# A helical minibinder for a histidine kinase-like protein

The target is a histidine kinase-like protein from Evansella cellulosilytica, or possibly one domain of it: MLPFKKKIVEASNSVVHFLECHEDNFIDLWEKSILLHDGDIHQQKVRENGYKMYDLVKRALRNTISEGEMKQLAEKVAKERMEAEINIGEFVYNNNVGRSIVVSYVFQSGLSRNDLQLIIDKVNTYFDHFCFLVVSEYTSLKENEKC

The starting binder has 94 residues: SASKQLMAAIEQILANVESLFEVIKDYGVDEEDLEGDIDFLKKVRDDVEEAKENDTDDDSKFDLELFLEVLKAYSKIYNYLVYVILDDDDDDDD

Modelled complex:
């Protein structure tokens, strides 16, 4: 393994371990930080979506999610939001809340300065890419709805 | 409409950018490094406010290409904040 690639793999594994140790804290904080309708809204599904988001971040850091799989997941998320008549801006908000919490955990993970910069860039690249894929599919579905 | 949904997504990103700049100000902001991105985002914000004032449902200027450019600008500013924070932490190396 090339020295640079070995270094980022080691840093990614260290961060994923830290994230695993903080999964329940992430879900609790994320759920409290997004729009949540008490009592009459899919609260169980909100927490399930949070766990799925967190799992995707860990998989992205481990390089265990393909572009094709990411597109399929984005299509599913977009379709679910469209069918529930949810404004896509709410997805963007909730996605960015997740990003902020994950980035804060990366800062706490004990990585060196250079490793932090590499991992945070990787996290931001993931969140931006997934956000774009979901919004792209959602708007495509909206255009087809006119037909 | 798709355009109205894209406008909502863009508006949310613009709000996030504003929050980042409040934090960046605490680190002695060098706005010249981000001047082009700031100017771009200000123009987009003006467009969003104009569209909201006109109460129009069909504004084709809010498309996926614009959303992508707004998202790229947001990410550049976010990465700049990360860089500034990491540079400030040099005092703790010893």
């Amino acid at each position: 393994m090339l020295p640079f690639k070995k270094k980022i793999v080691e840093a990614s594994n260290s961060v994923v371990h830290f994230l695993e140790c903080h999964e329940d804290n992430f879900i609790d904080l994320w759920e409290k930080s997004i729009l949540l309708h008490d009592g009459d809204i899919h609260q169980q599904k909100v927490r399930e979506n949070g766990y799925k988001m967190y799992d995707l971040v860990k998989r992205a850091l481990r390089n265990t999610i393909s572009e094709g799989e990411m597109k399929q997941l984005a299509e599913k998320v977009a379709k679910e939001r469209m069918e529930a008549e949810i404004n896509i801006g709410e997805f963007v908000y909730n996605n960015n809340v997740g990003r902020s919490i994950v980035v804060s955990y990366v800062f706490q993970s004990g990585l060196s300065r250079n490793d932090l910069q590499l991992i945070i860039d990787k996290v931001n690249t993931y969140f931006d890419h997934f956000c774009f894929l979901v919004v792209s599919e959602y708007t495509s579905l909206k255009e087809n709805e006119k037909c | 409409s798709a355009s109205k949904q894209l406008m909502a997504a863009i508006e949310q990103i613009l709000a996030n950018v504003e929050s980042l700049f409040e934090v960046i100000k605490d680190y002695g902001v060098d706005e010249e490094d981000l001047e082009g991105d700031i100017d771009f985002l200000k123009k987009v914000r003006d467009d969003v406010e104009e569209a909201k004032e006109n109460d129009t449902d069909d504004d084709s200027k809010f498309d996926l290409e614009l959303f992508l450019e707004v998202l790229k600008a947001y990410s550049k500013i976010y990465n700049y904040l990360v860089y500034v924070i990491l540079d400030d932490d040099d005092d703790d190396d010893d």

The site is largely helical. Binder helix 1 lies against target Val92, Tyr93, Tyr138 and Thr139. Binder helix 3 runs from a nonpolar patch at target Phe132 and Val135, past the polar Arg99 and Asp128, to another at Phe107 and Ile120. All structures and binding effects described here come from computation, not experiment.

## Helix 3 and its neighbors on helix 1

The first mutant changes binder Phe67 to Tyr. The phenylalanine rests against target Cys131, Phe132 and Val135. The mutation is predicted to destabilize the complex greatly, leaving no reliable binding pose. The added hydroxyl is probably costly to bury among nonpolar side chains, and Phe67 stays.

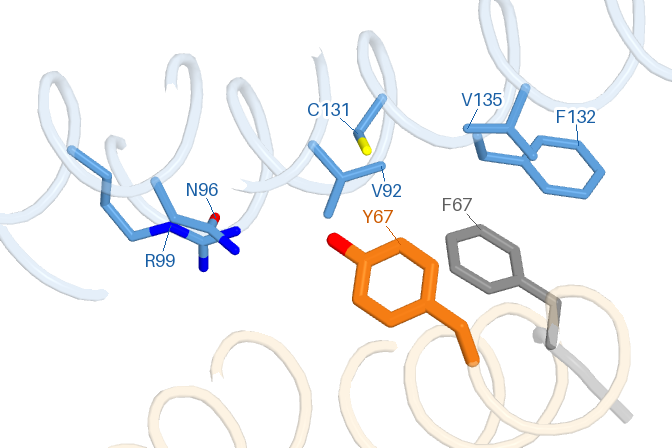
Binder Phe67 to Tyr near target Cys131, Phe132 and Val135, with the old side chain gray, the new one orange and target residues blue. In every panel, a dashed line is a polar contact in that particular model; the text counts only contacts that most of the models share.

Binder Tyr83 to Gln replaces a residue with no steady target contact. This is predicted to stabilize the complex, and the mutant becomes the best design so far. Gln83 only grazes target Gln117, but binder Asp87 gains a salt bridge to target Arg113, and binder Gln5 and Leu71 meet target Lys142 and Phe132, respectively. The benefit may therefore be indirect.

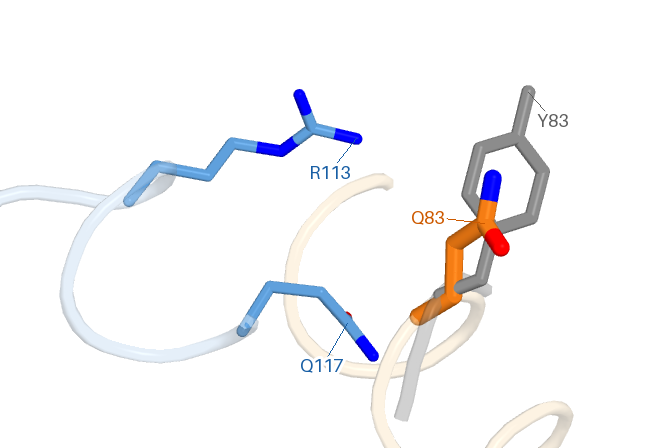
Binder Tyr83 to Gln, with target Arg113 and Gln117.

The next mutant combines binder Gln5 to Lys, Leu64 to Phe and Ser75 to Ile. Gln5 hydrogen-bonds to the target's Ile88 backbone, Leu64 touches target Phe132, Val135 and Ser136, and Ser75 hydrogen-bonds to target Arg99 and Asp128. Strong destabilization is predicted, with no dependable pose, and the set is dropped. Lost hydrogen bonds and crowding are plausible causes, though no single mutation can be blamed.

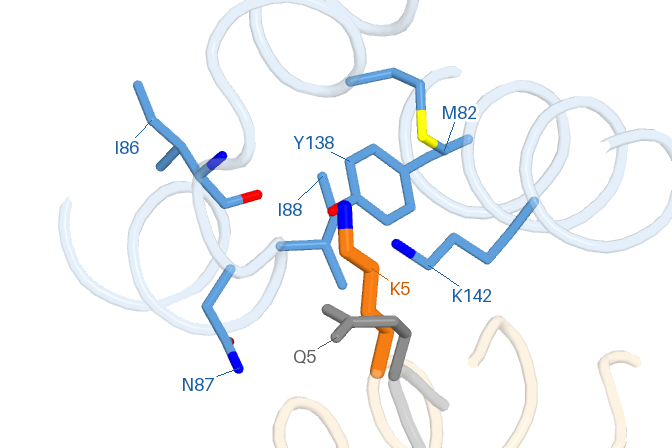
Binder Gln5 to Lys, overlaid on the earlier pose near target Ile88, Tyr138 and Lys142.

Binder Tyr74 to Pro, Tyr78 to Asn and Val82 to Lys alter successive helical turns. Tyr74 contacts target Asn96 and Arg99, Tyr78 meets target Arg99 and Val103, and Val82 sits against target Phe107 and Ile120. Together they are predicted to destabilize the complex severely and are discarded. The binder cannot be placed with confidence, perhaps because proline distorts the helix while the polar replacements weaken packing.

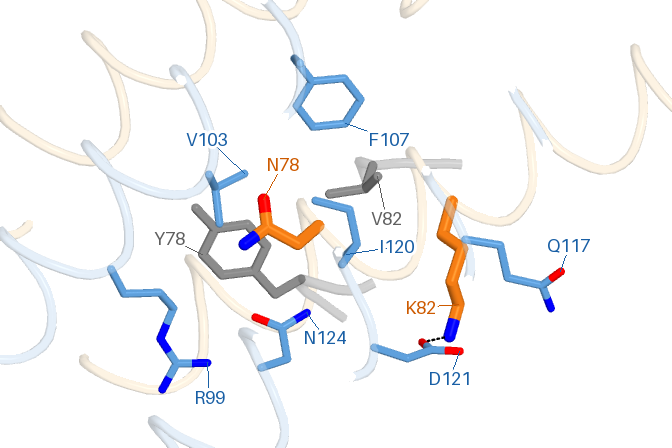
Binder Tyr78 to Asn and Val82 to Lys, with target Arg99, Val103, Phe107 and Ile120.

Another mutant carries binder Gln12 to Leu, Leu71 to Arg and Tyr74 to Glu. Gln12 lies on target Val92 and Tyr93, Leu71 on target Phe132, and Tyr74 on target Asn96 and Arg99. The predicted complex is far less stable, its pose is uncertain, and none of the mutations is kept. Burying new charges may be responsible, but the effects cannot be separated.

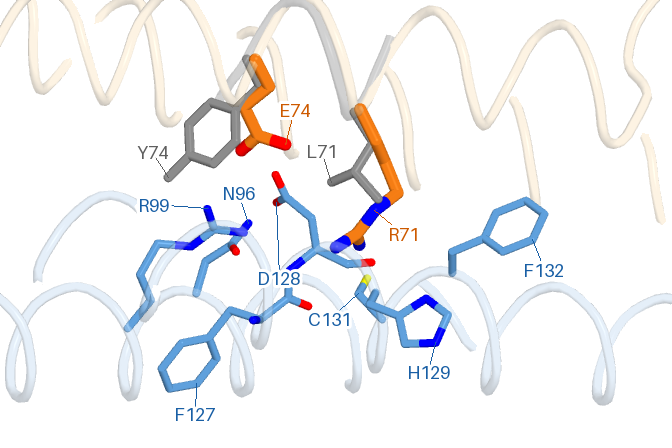
Binder Leu71 to Arg and Tyr74 to Glu, overlaid on the earlier pose near target Asn96, Arg99 and Phe132.

Binder Val82 to Ser changes only the side chain facing target Phe107 and Ile120. It is predicted to destabilize the complex greatly, and no convincing pose emerges. Small, polar serine probably cannot cover this hydrophobic patch, a reading consistent with the earlier mutant containing Lys82. Valine remains.

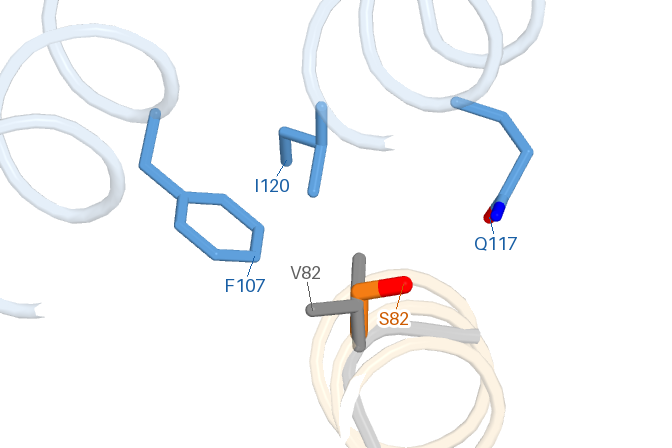
Binder Val82 to Ser, overlaid on the earlier pose beside target Phe107, Gln117 and Ile120.

Binder Tyr78 to Phe, Asn79 to Arg and Ile85 to Lys come together. Tyr78 touches target Arg99 and Val103, Asn79 hydrogen-bonds to target Asn124, and Ile85 leans on target Phe107. The combination is predicted to stabilize the complex and joins Gln83 in the best design so far.

Phe78 keeps the ring's contacts and adds target Ser100 and Asn124, Arg79 forms a salt bridge with target Asp121, and Lys85 still reaches target Phe107. Binder Asn16 also gains a hydrogen bond to target Asn96. Both charge pairing and packing may help, although no mutation is tested alone.

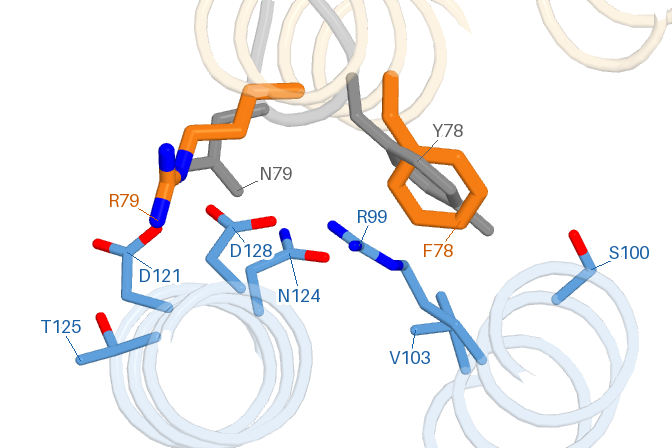
Binder Tyr78 to Phe and Asn79 to Arg, with target Arg99, Val103, Asp121 and Asn124.

## The start of helix 1

Binder Gln5 to Val replaces a side chain that hydrogen-bonds to the target's Ile88 backbone and touches its Tyr138 and Lys142. The prediction is a more stable complex, so Val5 is carried forward. Valine gives up the hydrogen bond but nestles against target Tyr138, Thr139 and Lys142, while binder Tyr74 and Ser75 gain hydrogen bonds to the target. Compact nonpolar packing here may seat both helices better.

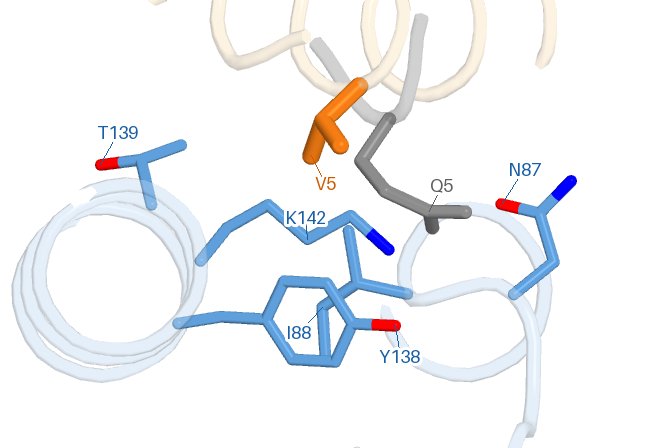
Binder Gln5 to Val, with target Ile88, Tyr138, Thr139 and Lys142.

Binder Val5 to Thr swaps a methyl group for a hydroxyl in that contact with target Tyr138, Thr139 and Lys142. A large destabilization is predicted, and valine is retained. Threonine only brushes target Asn87, Tyr138 and Lys142, the pose shifts, and binder Leu6 leaves target Thr139. Threonine seems to offer neither valine's nonpolar surface nor glutamine's reach.

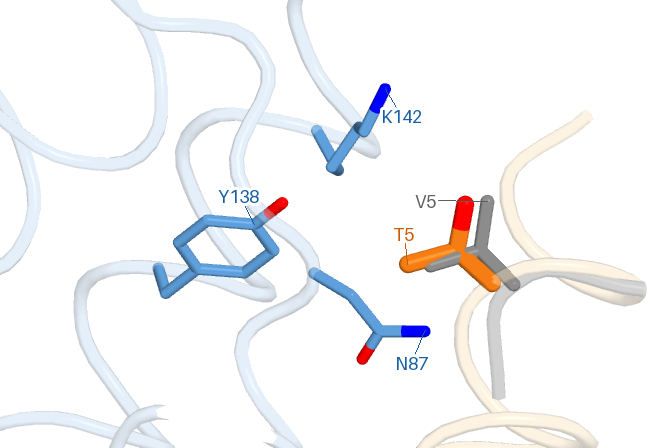
Binder Val5 to Thr near target Asn87, Tyr138 and Lys142, with the old binder overlaid on the new pose.

## The middle of helix 3

Binder Tyr74 to Asn replaces a residue that lies against target Asn96 and Arg99 and hydrogen-bonds to the target's Ser100 and Asn96 backbone. The mutation is predicted to destabilize the complex greatly and is set aside. Asn74 makes only glancing contact with target Arg99. Although asparagine can form hydrogen bonds, it is probably too short to span this gap.

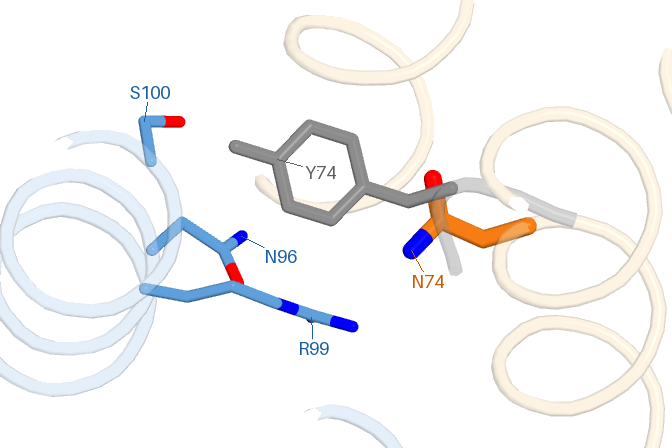
Binder Tyr74 to Asn, with target Asn96, Arg99 and Ser100.

## The edges of the interface and beyond

Binder Ser60 to Asp adds a charge at a loop position with no lasting target contact. Predicted stability is essentially unchanged, and Ser60 stays. Aspartate also finds no steady partner on the target, which likely explains the neutral result.

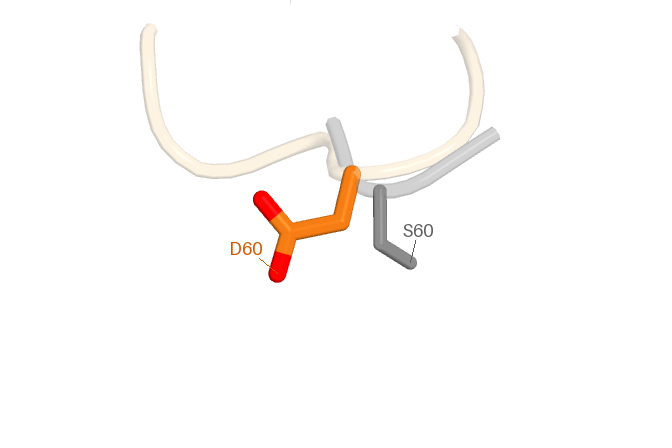
Binder Ser60 to Asp, with no target residue close enough to be drawn.

Binder Val5 to Thr now appears with Val48 to Leu in helix 2 and Asp92 to Ala in the tail. Only Val5 steadily touches the target, at Tyr138, Thr139 and Lys142. This mutant is predicted to destabilize the complex strongly and is not kept. Thr5 again only skims the surface, and the other two stay out of contact. Given its effect alone, threonine could account for the loss.

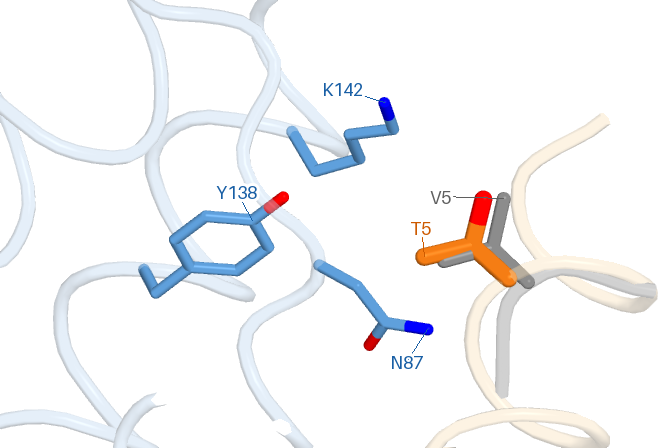
Binder Val5 to Thr beside target Asn87, Tyr138 and Lys142, with the old binder superimposed on the new pose.

Binder Asp89 to Leu alters a residue near the end of helix 3 that has no regular target partner. Destabilization is predicted, so aspartate stays. Leucine scarcely reaches target Leu116. Binder Arg79 gains a salt bridge to target Asp128, but binder Tyr74 loses its hydrogen bond to target Ser100. These mixed changes do not clearly explain the result.

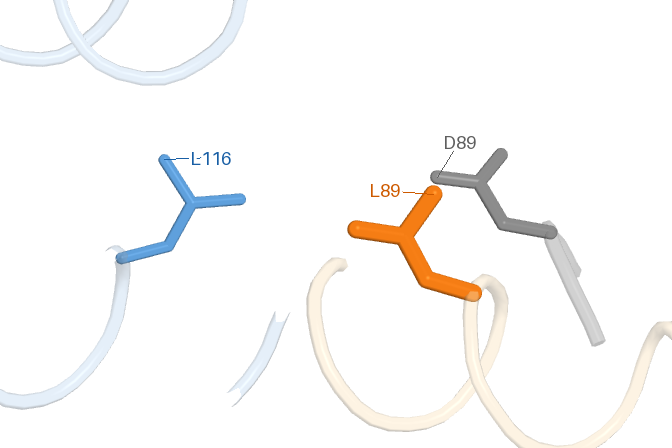
Binder Asp89 to Leu, with target Leu116.

## Helix 1 opposite target Gly89

Binder Ala8 to Pro changes a residue in light contact with target Asn87 and Gly89. The mutation is predicted to destabilize the complex greatly and is dropped. Proline makes the same faint contacts, but binder Ala2 and Leu6 lose their packing against target Glu143 and Thr139. Lacking a backbone amide hydrogen, proline probably disturbs the helix that positions them.

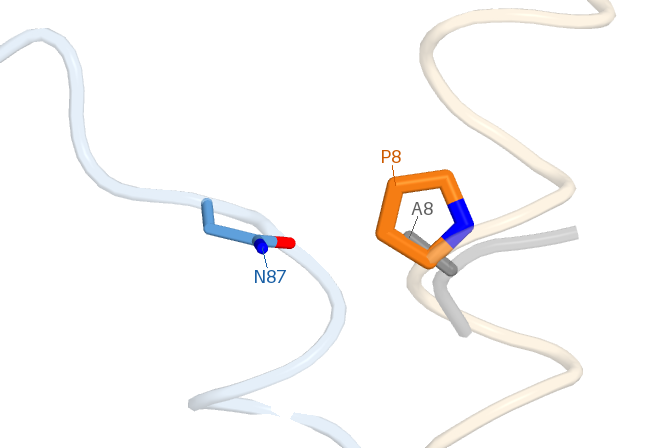
Binder Ala8 to Pro, with target Asn87.

Binder Ala9 to Leu enlarges a side chain that just reaches target Gly89 and Val92. A much less stable complex is predicted, with no trustworthy pose, and alanine remains. The helices may approach too closely here to admit leucine, so a light contact need not mean spare room.

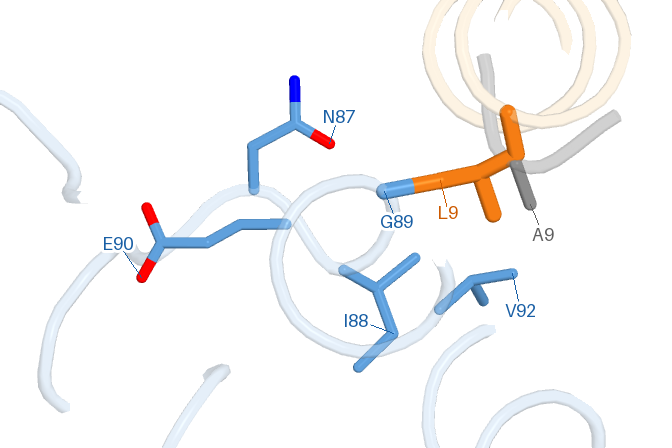
Binder Ala9 to Leu, with target Ile88, Gly89 and Val92.

## What the target wants from a binder

The best design overall carries Gln5 to Val, Tyr78 to Phe, Asn79 to Arg, Tyr83 to Gln and Ile85 to Lys. Its interface is confidently modelled, and its complex is predicted to be far more stable than the starting one.

Its sequence is: SASKVLMAAIEQILANVESLFEVIKDYGVDEEDLEGDIDFLKKVRDDVEEAKENDTDDDSKFDLELFLEVLKAYSKIFRYLVQVKLDDDDDDDD

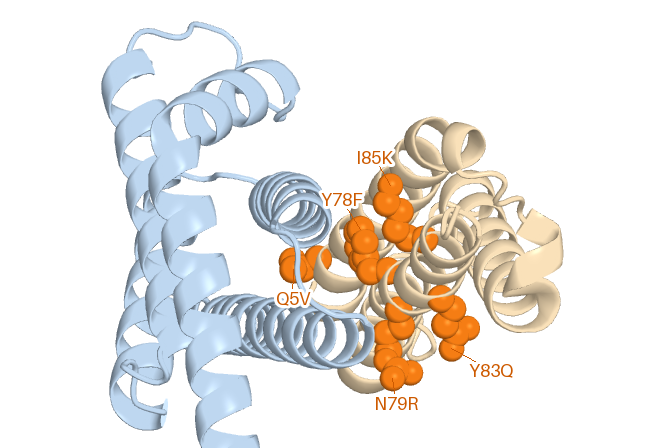
The final complex, with the target pale blue, the binder pale orange and side chains that differ from the start as orange spheres.

On binder helix 1, the predictions favor a compact nonpolar residue at position 5 against target Tyr138, with alanine at 8 and 9. On helix 3, they favor phenylalanine at 67 against target Phe132, tyrosine at 74 reaching target Asn96 and Ser100, nonpolar valine at 82 against target Phe107 and Ile120, and glutamine over tyrosine at 83.

Support for other binder positions comes only from combined mutations: leucines at 64 and 71, a hydrogen-bonding serine at 75, phenylalanine at 78, and arginine at 79 opposite target Asp121. The predictions argue against polar groups in the nonpolar contacts, a short side chain at 74, extra bulk at 9, and proline within the binding helices.